Side-chain changes in a minibinder against a Chitinophagaceae DUF4890 domain-containing protein

The binder covers a mostly helical surface of a DUF4890 domain-containing protein from Chitinophagaceae, where lysines, arginines and glutamates surround small hydrophobic patches. All structures and binding effects described here are computed, and none is measured.

Target sequence: MFLFLSISVNAQNTMQSPTYRATKLTEWMKKDLQLTDGQASKIQDINLKYANKTEEVKNSTVGKRQKIQTLKNNERAKDAELKQVLNETQYKTYVNKKNELKEKVKEEERVRKEGY

Starting binder, 68 residues: QEINFDATLPEEARKALAQLVDKIRREVEAPEGEDAGNEEVTRELTILLTVEPAPSGPNFEAVLAYKQ

Each step alters the parent sequence, meaning the best design up to that point, and is judged against it. Target residues are labelled as such; all others belong to the binder.

The first step is L45->R in helix 2, where the leucine lies against target K64, K67 and I68. The predicted call is that it greatly reduces binding. The variant has no reliable modelled pose, plausibly because arginine disrupts nonpolar packing and brings positive charge to an already basic patch.

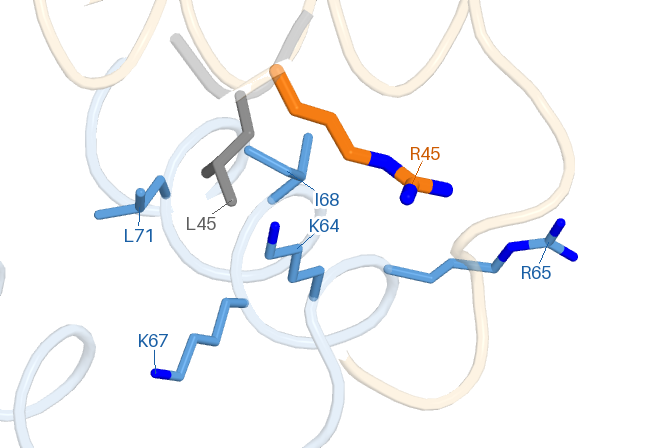
L45->R, with the old side chain in gray, the new one in orange, and target K64, R65, K67, I68 and L71 in blue. In every panel, a dashed line is a polar contact in that particular model; a bond that most other predictions lack is treated as absent in the text.

K23->W replaces a helix 1 lysine that has no lasting contact with the target. The variant is expected to lose affinity. Tryptophan finds no stable partner either, so the contacts leave the loss unexplained.

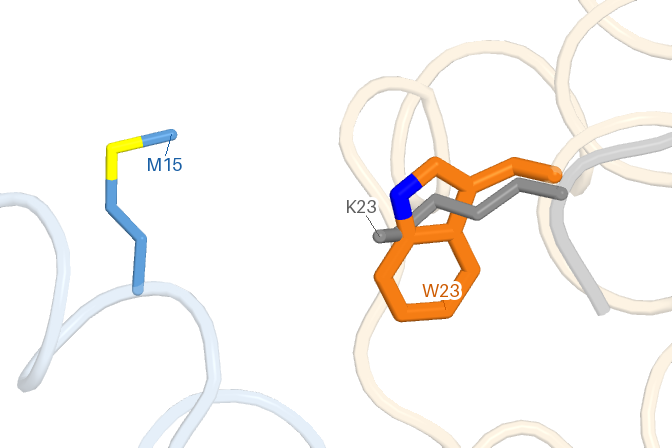
K23->W with target M15.

G33->D + I47->R alters a loop glycine with no regular partner and a helix 2 isoleucine resting on target V105, K106 and E109. The pair is predicted to be favorable for binding, and both changes enter the parent sequence. D33 meets target K64 and hydrogen bonds to its backbone, while E29 gains a salt bridge to that lysine. R47 retains the isoleucine's contacts. Each new charge sits by an opposite one, which may explain the gain, but neither change is tested alone.

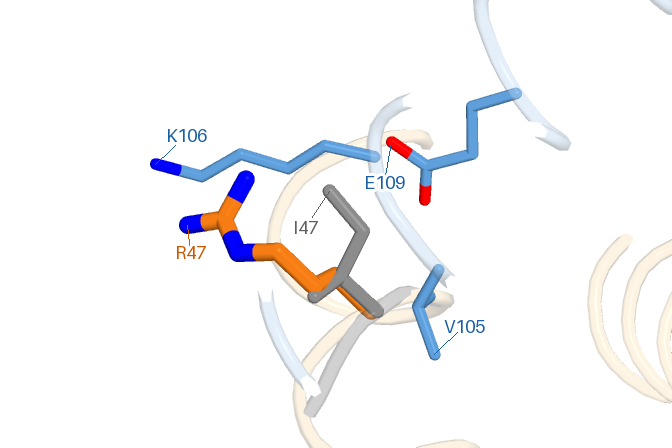
I47->R with target V105, K106 and E109.

In R25->A + V63->I, the helix 1 arginine lies against the similarly charged target R112, and the helix 3 valine touches target K104. The predicted effect is that binding gets weaker. A25 still touches target R112 and I63 makes a backbone hydrogen bond to target K104, but E2 and F5 lose target Q12 and Q16. Any relief from repulsion seems outweighed, though either change could be responsible.

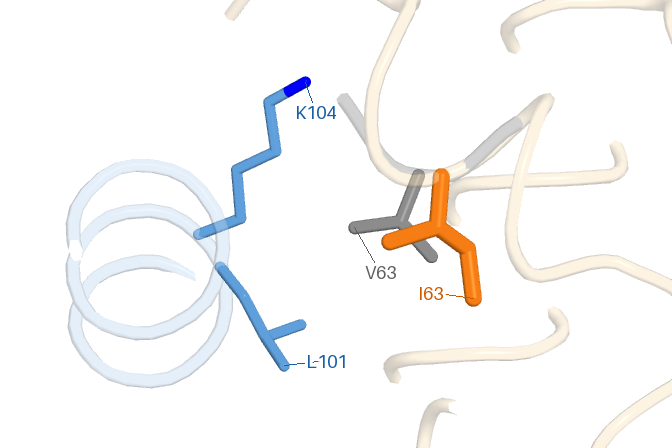
V63->I with target L101 and K104.

P53->Y replaces a helix 2 proline that only grazes target R21. The prediction is enhanced binding, and the change joins the parent sequence. Y53 fits against target M15, R21, T54 and K58 and hydrogen bonds to target E55, while K23 and I24 also come to rest on target M15. The ring probably fills unused space, with its hydroxyl suiting the polar surroundings. Removing proline may also steady the helix.

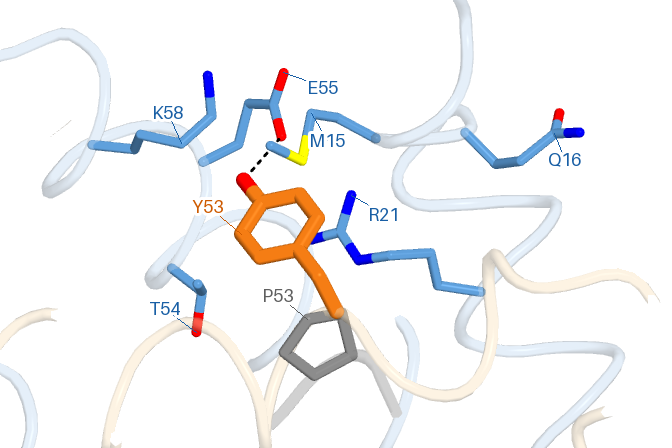
P53->Y with target M15, Q16, R21, T54, E55 and K58.

K23->L + S56->Y alters the lysine now touching target M15 and a helix 2 serine that contacts target M15 and Q16, hydrogen bonding to the latter's backbone. This variant is predicted to lose affinity. L23 touches target T14 and M15, whereas Y56 shifts to target K24 and L25. Losing the serine's hydrogen bond may matter, although this step cannot separate the changes.

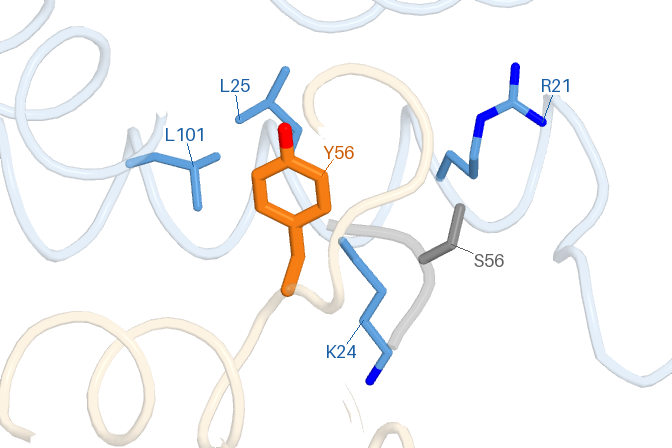
S56->Y, with the old binder overlaid on the new pose, beside target R21, K24, L25 and L101.

L17->K + A65->K replaces a helix 1 leucine seated on target K104, V105 and E108, and a helix 3 alanine that brushes target K104. The combination is computed to be unfavorable for binding. K17 only just reaches target K104, K65 has no steady partner, and R14 loses its salt bridge to target E108. Lost hydrophobic packing and added positive charge near a target lysine are both plausible causes.

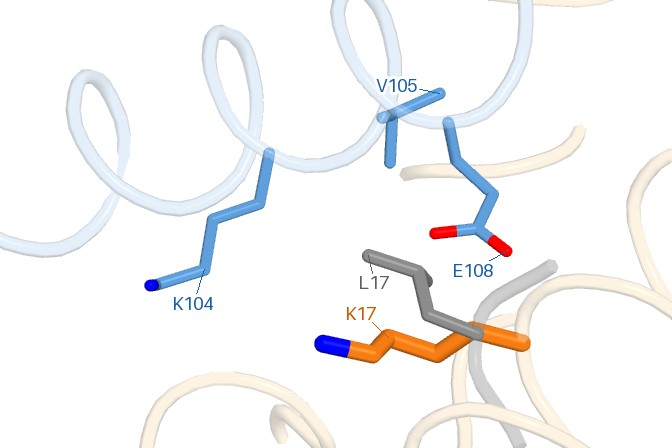
L17->K with target K104, V105 and E108.

S56->Y alone replaces the serine that holds target M15 and Q16. The likely effect, as modelled, is weaker binding. The tyrosine lies on target K24, L25 and L101, the hydrogen bond to target Q16 is gone, and P55 leaves target R21. A small polar residue appears to suit this position better than a bulky ring that must settle elsewhere.

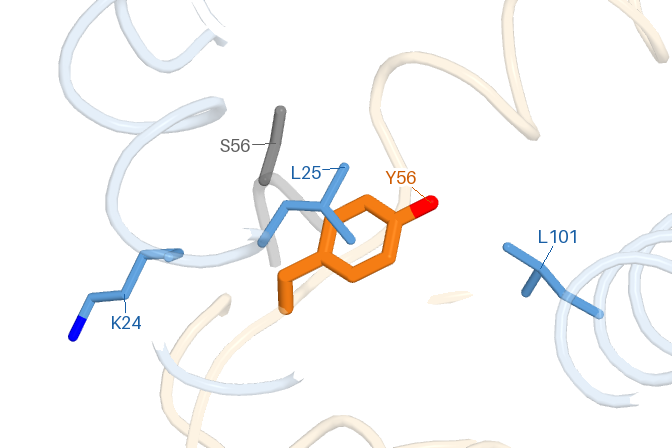
S56->Y, with the old binder superposed on the new pose, beside target K24, L25 and L101.

A54->F enlarges a helix 2 alanine in marginal contact with target L101. The predicted call is reduced binding. F54 does rest on that leucine, but F60 moves from target L25 to target W28, suggesting that the added bulk disturbs neighboring packing.

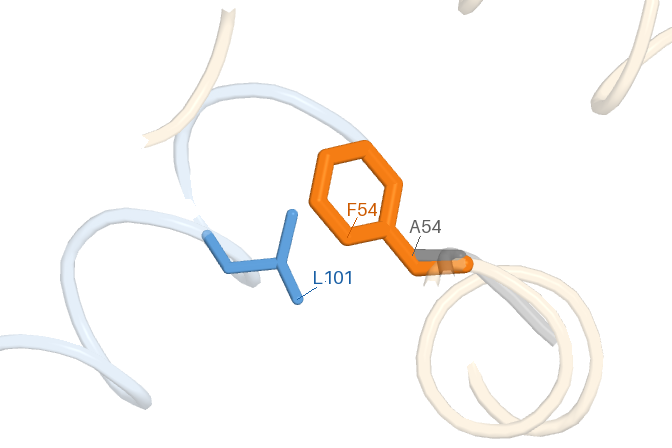
A54->F with target L101.

R14->I replaces a helix 1 arginine that forms a salt bridge with target E108. The variant is expected to have lower affinity. Isoleucine still touches the glutamate but cannot pair with its charge, which probably accounts for the loss.

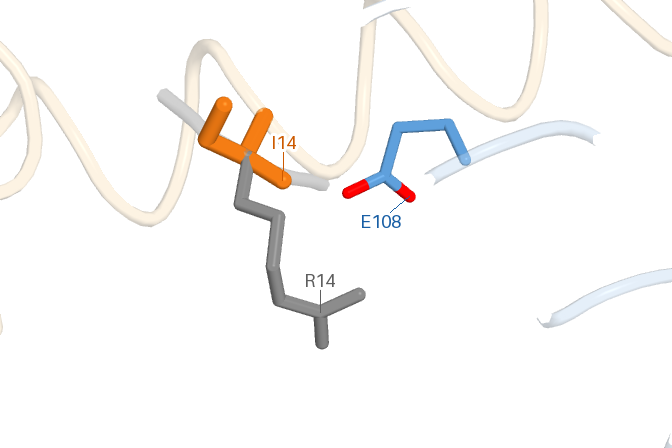
R14->I with target E108.

K23->L alone changes the lysine lying on target M15. It is predicted to be neutral for binding and is not carried forward. Leucine reaches target T14 as well as M15 without evident benefit. This result points to S56->Y as the costly member of the earlier pair.

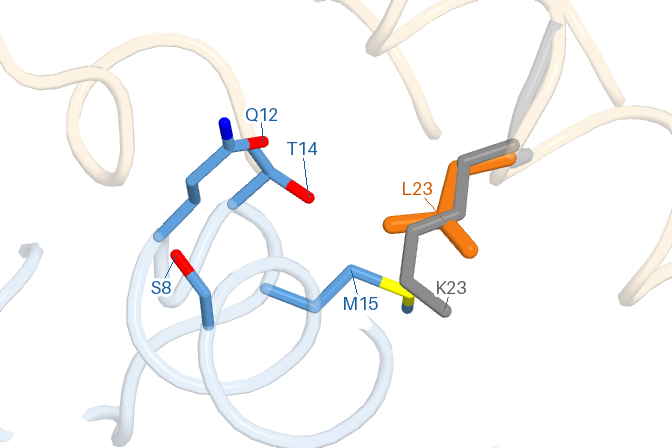
K23->L with target S8, Q12, T14 and M15.

E27->K reverses the charge of a helix 1 glutamate paired with target K58. The expected effect is that binding gets weaker. K27 touches target M15 instead, apparently a poor exchange for the salt bridge.

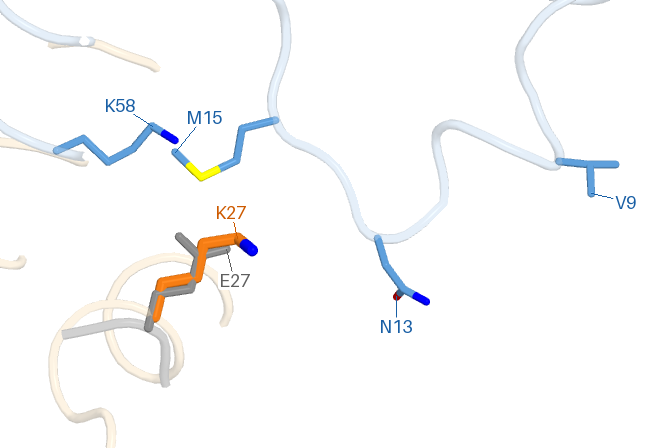
E27->K with target V9, N13, M15 and K58.

E39->S shortens a helix 2 glutamate that leans on target K113. The prediction is that this reduces binding. Serine makes no lasting contact, and D35 loses its salt bridge to target R65. The glutamate's reach and negative charge probably both suit the target lysine.

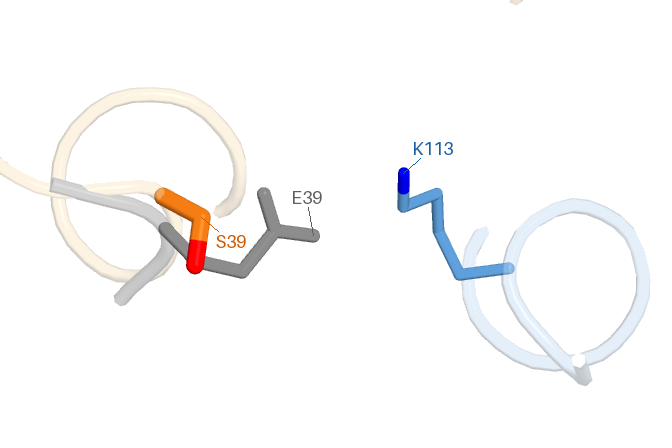
E39->S with target K113.

T50->D + L64->K alters a helix 2 threonine on target V105 and a helix 3 leucine on target W28 and L101. The variant is predicted to suffer a large loss of affinity. D50 stays against target V105, which L17 no longer touches. Binder K64 keeps target W28 and forms a salt bridge with target D32, but leaves target L101 and approaches the like charge of target K31. Placing charges against hydrophobic surface is a likely cause, with each change's share unknown.

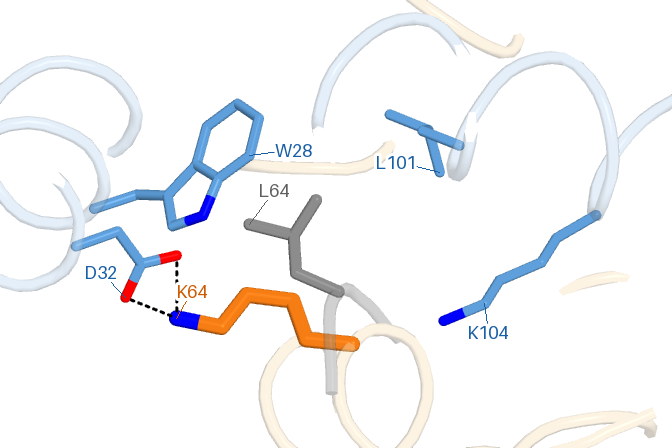
L64->K with target W28, D32, L101 and K104.

R43->K replaces a helix 2 arginine that forms a salt bridge with target E109 and lies against target K113. The change is computed to be neutral for binding, and the parent sequence stands. Lysine still touches target E109, but both the salt bridge and the close approach to target K113 disappear. Lost attraction and relieved repulsion may cancel.

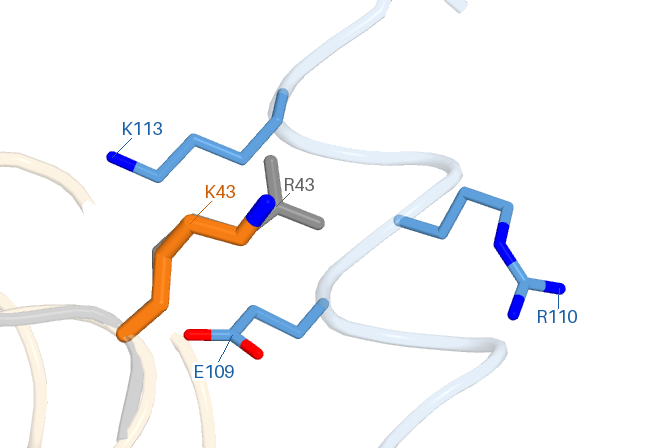
R43->K with target E109, R110 and K113.

F60->V shrinks a helix 3 phenylalanine resting on target L25. The modelled effect is that binding gets weaker. Valine keeps no steady contact, presumably because it is too short to reach this hydrophobic patch.

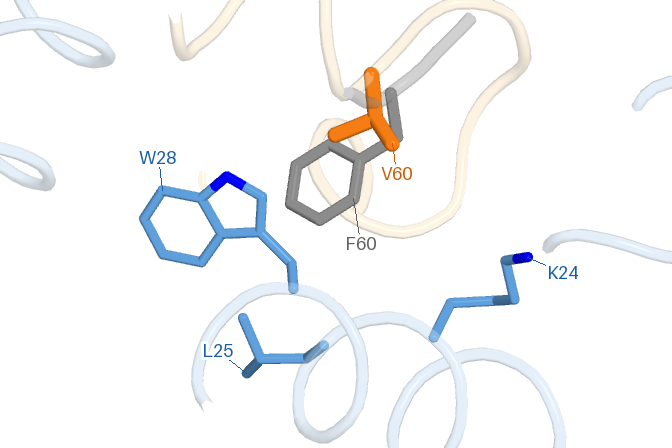
F60->V with target K24, L25 and W28.

K23->L + D35->G changes the lysine on target M15 and a loop aspartate that forms a salt bridge with target R65. The predicted call is essentially unchanged binding, and neither change is kept. L23 again touches target T14 and M15, while G35 has no partner. Since K23->L alone appears neutral, this loop salt bridge seems dispensable.

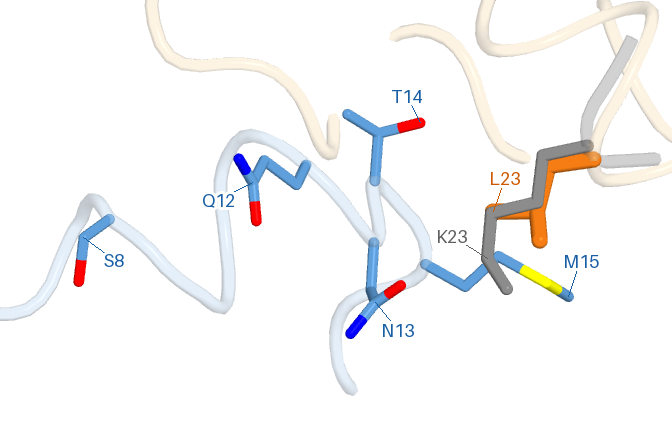
K23->L with target S8, Q12, N13, T14 and M15.

Y53->M + Y66->F replaces the tyrosine set among target M15, R21, T54, E55 and K58, and a loop tyrosine on target K104. The variant is expected to lose affinity. M53 retains only target R21 and K58, with no hydrogen bond to target E55. F66 still touches target K104 but loses a backbone hydrogen bond to it. The smaller footprint at position 53 is a plausible cause, though Y66->F may contribute.

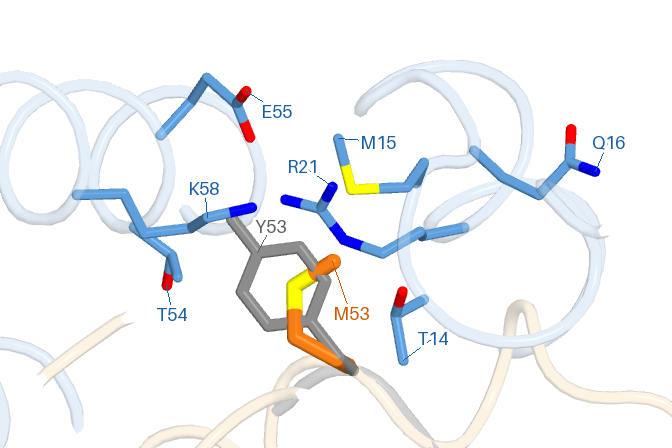
Y53->M with target M15, R21, T54, E55, K58 and their neighbors.

The best design carries G33->D + I47->R + P53->Y and is predicted to bind far better than the starting binder. Its interface is modelled with confidence and includes a salt bridge between R47 and target E109.

Final sequence: QEINFDATLPEEARKALAQLVDKIRREVEAPEDEDAGNEEVTRELTRLLTVEYAPSGPNFEAVLAYKQ

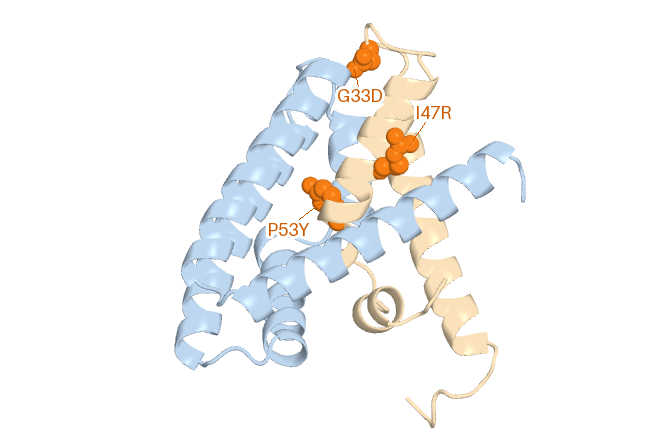
The final complex, with the target in pale blue, the binder in pale orange, and side chains that differ from the start as orange spheres.

The predictions favor a binder that covers this target's hydrophobic patches with uncharged side chains of adequate reach. The clearest cases are L45 on target I68, F60 on target L25, and tyrosine at position 53, which combines broad packing with a hydrogen bond to target E55. Paired changes suggest keeping L17, T50 and L64 uncharged as well.

Around these positions, the predictions favor complementary charges: R14 for target E108, E27 for target K58, E39 for target K113 and, tested only together, D33 and R47 for target K64 and E109. There is some latitude for leucine at 23, lysine at 43 and probably glycine at 35. They disfavor arginine at 45, tryptophan at 23, and aromatic rings in place of the small A54 and S56, even where the ring makes new contacts.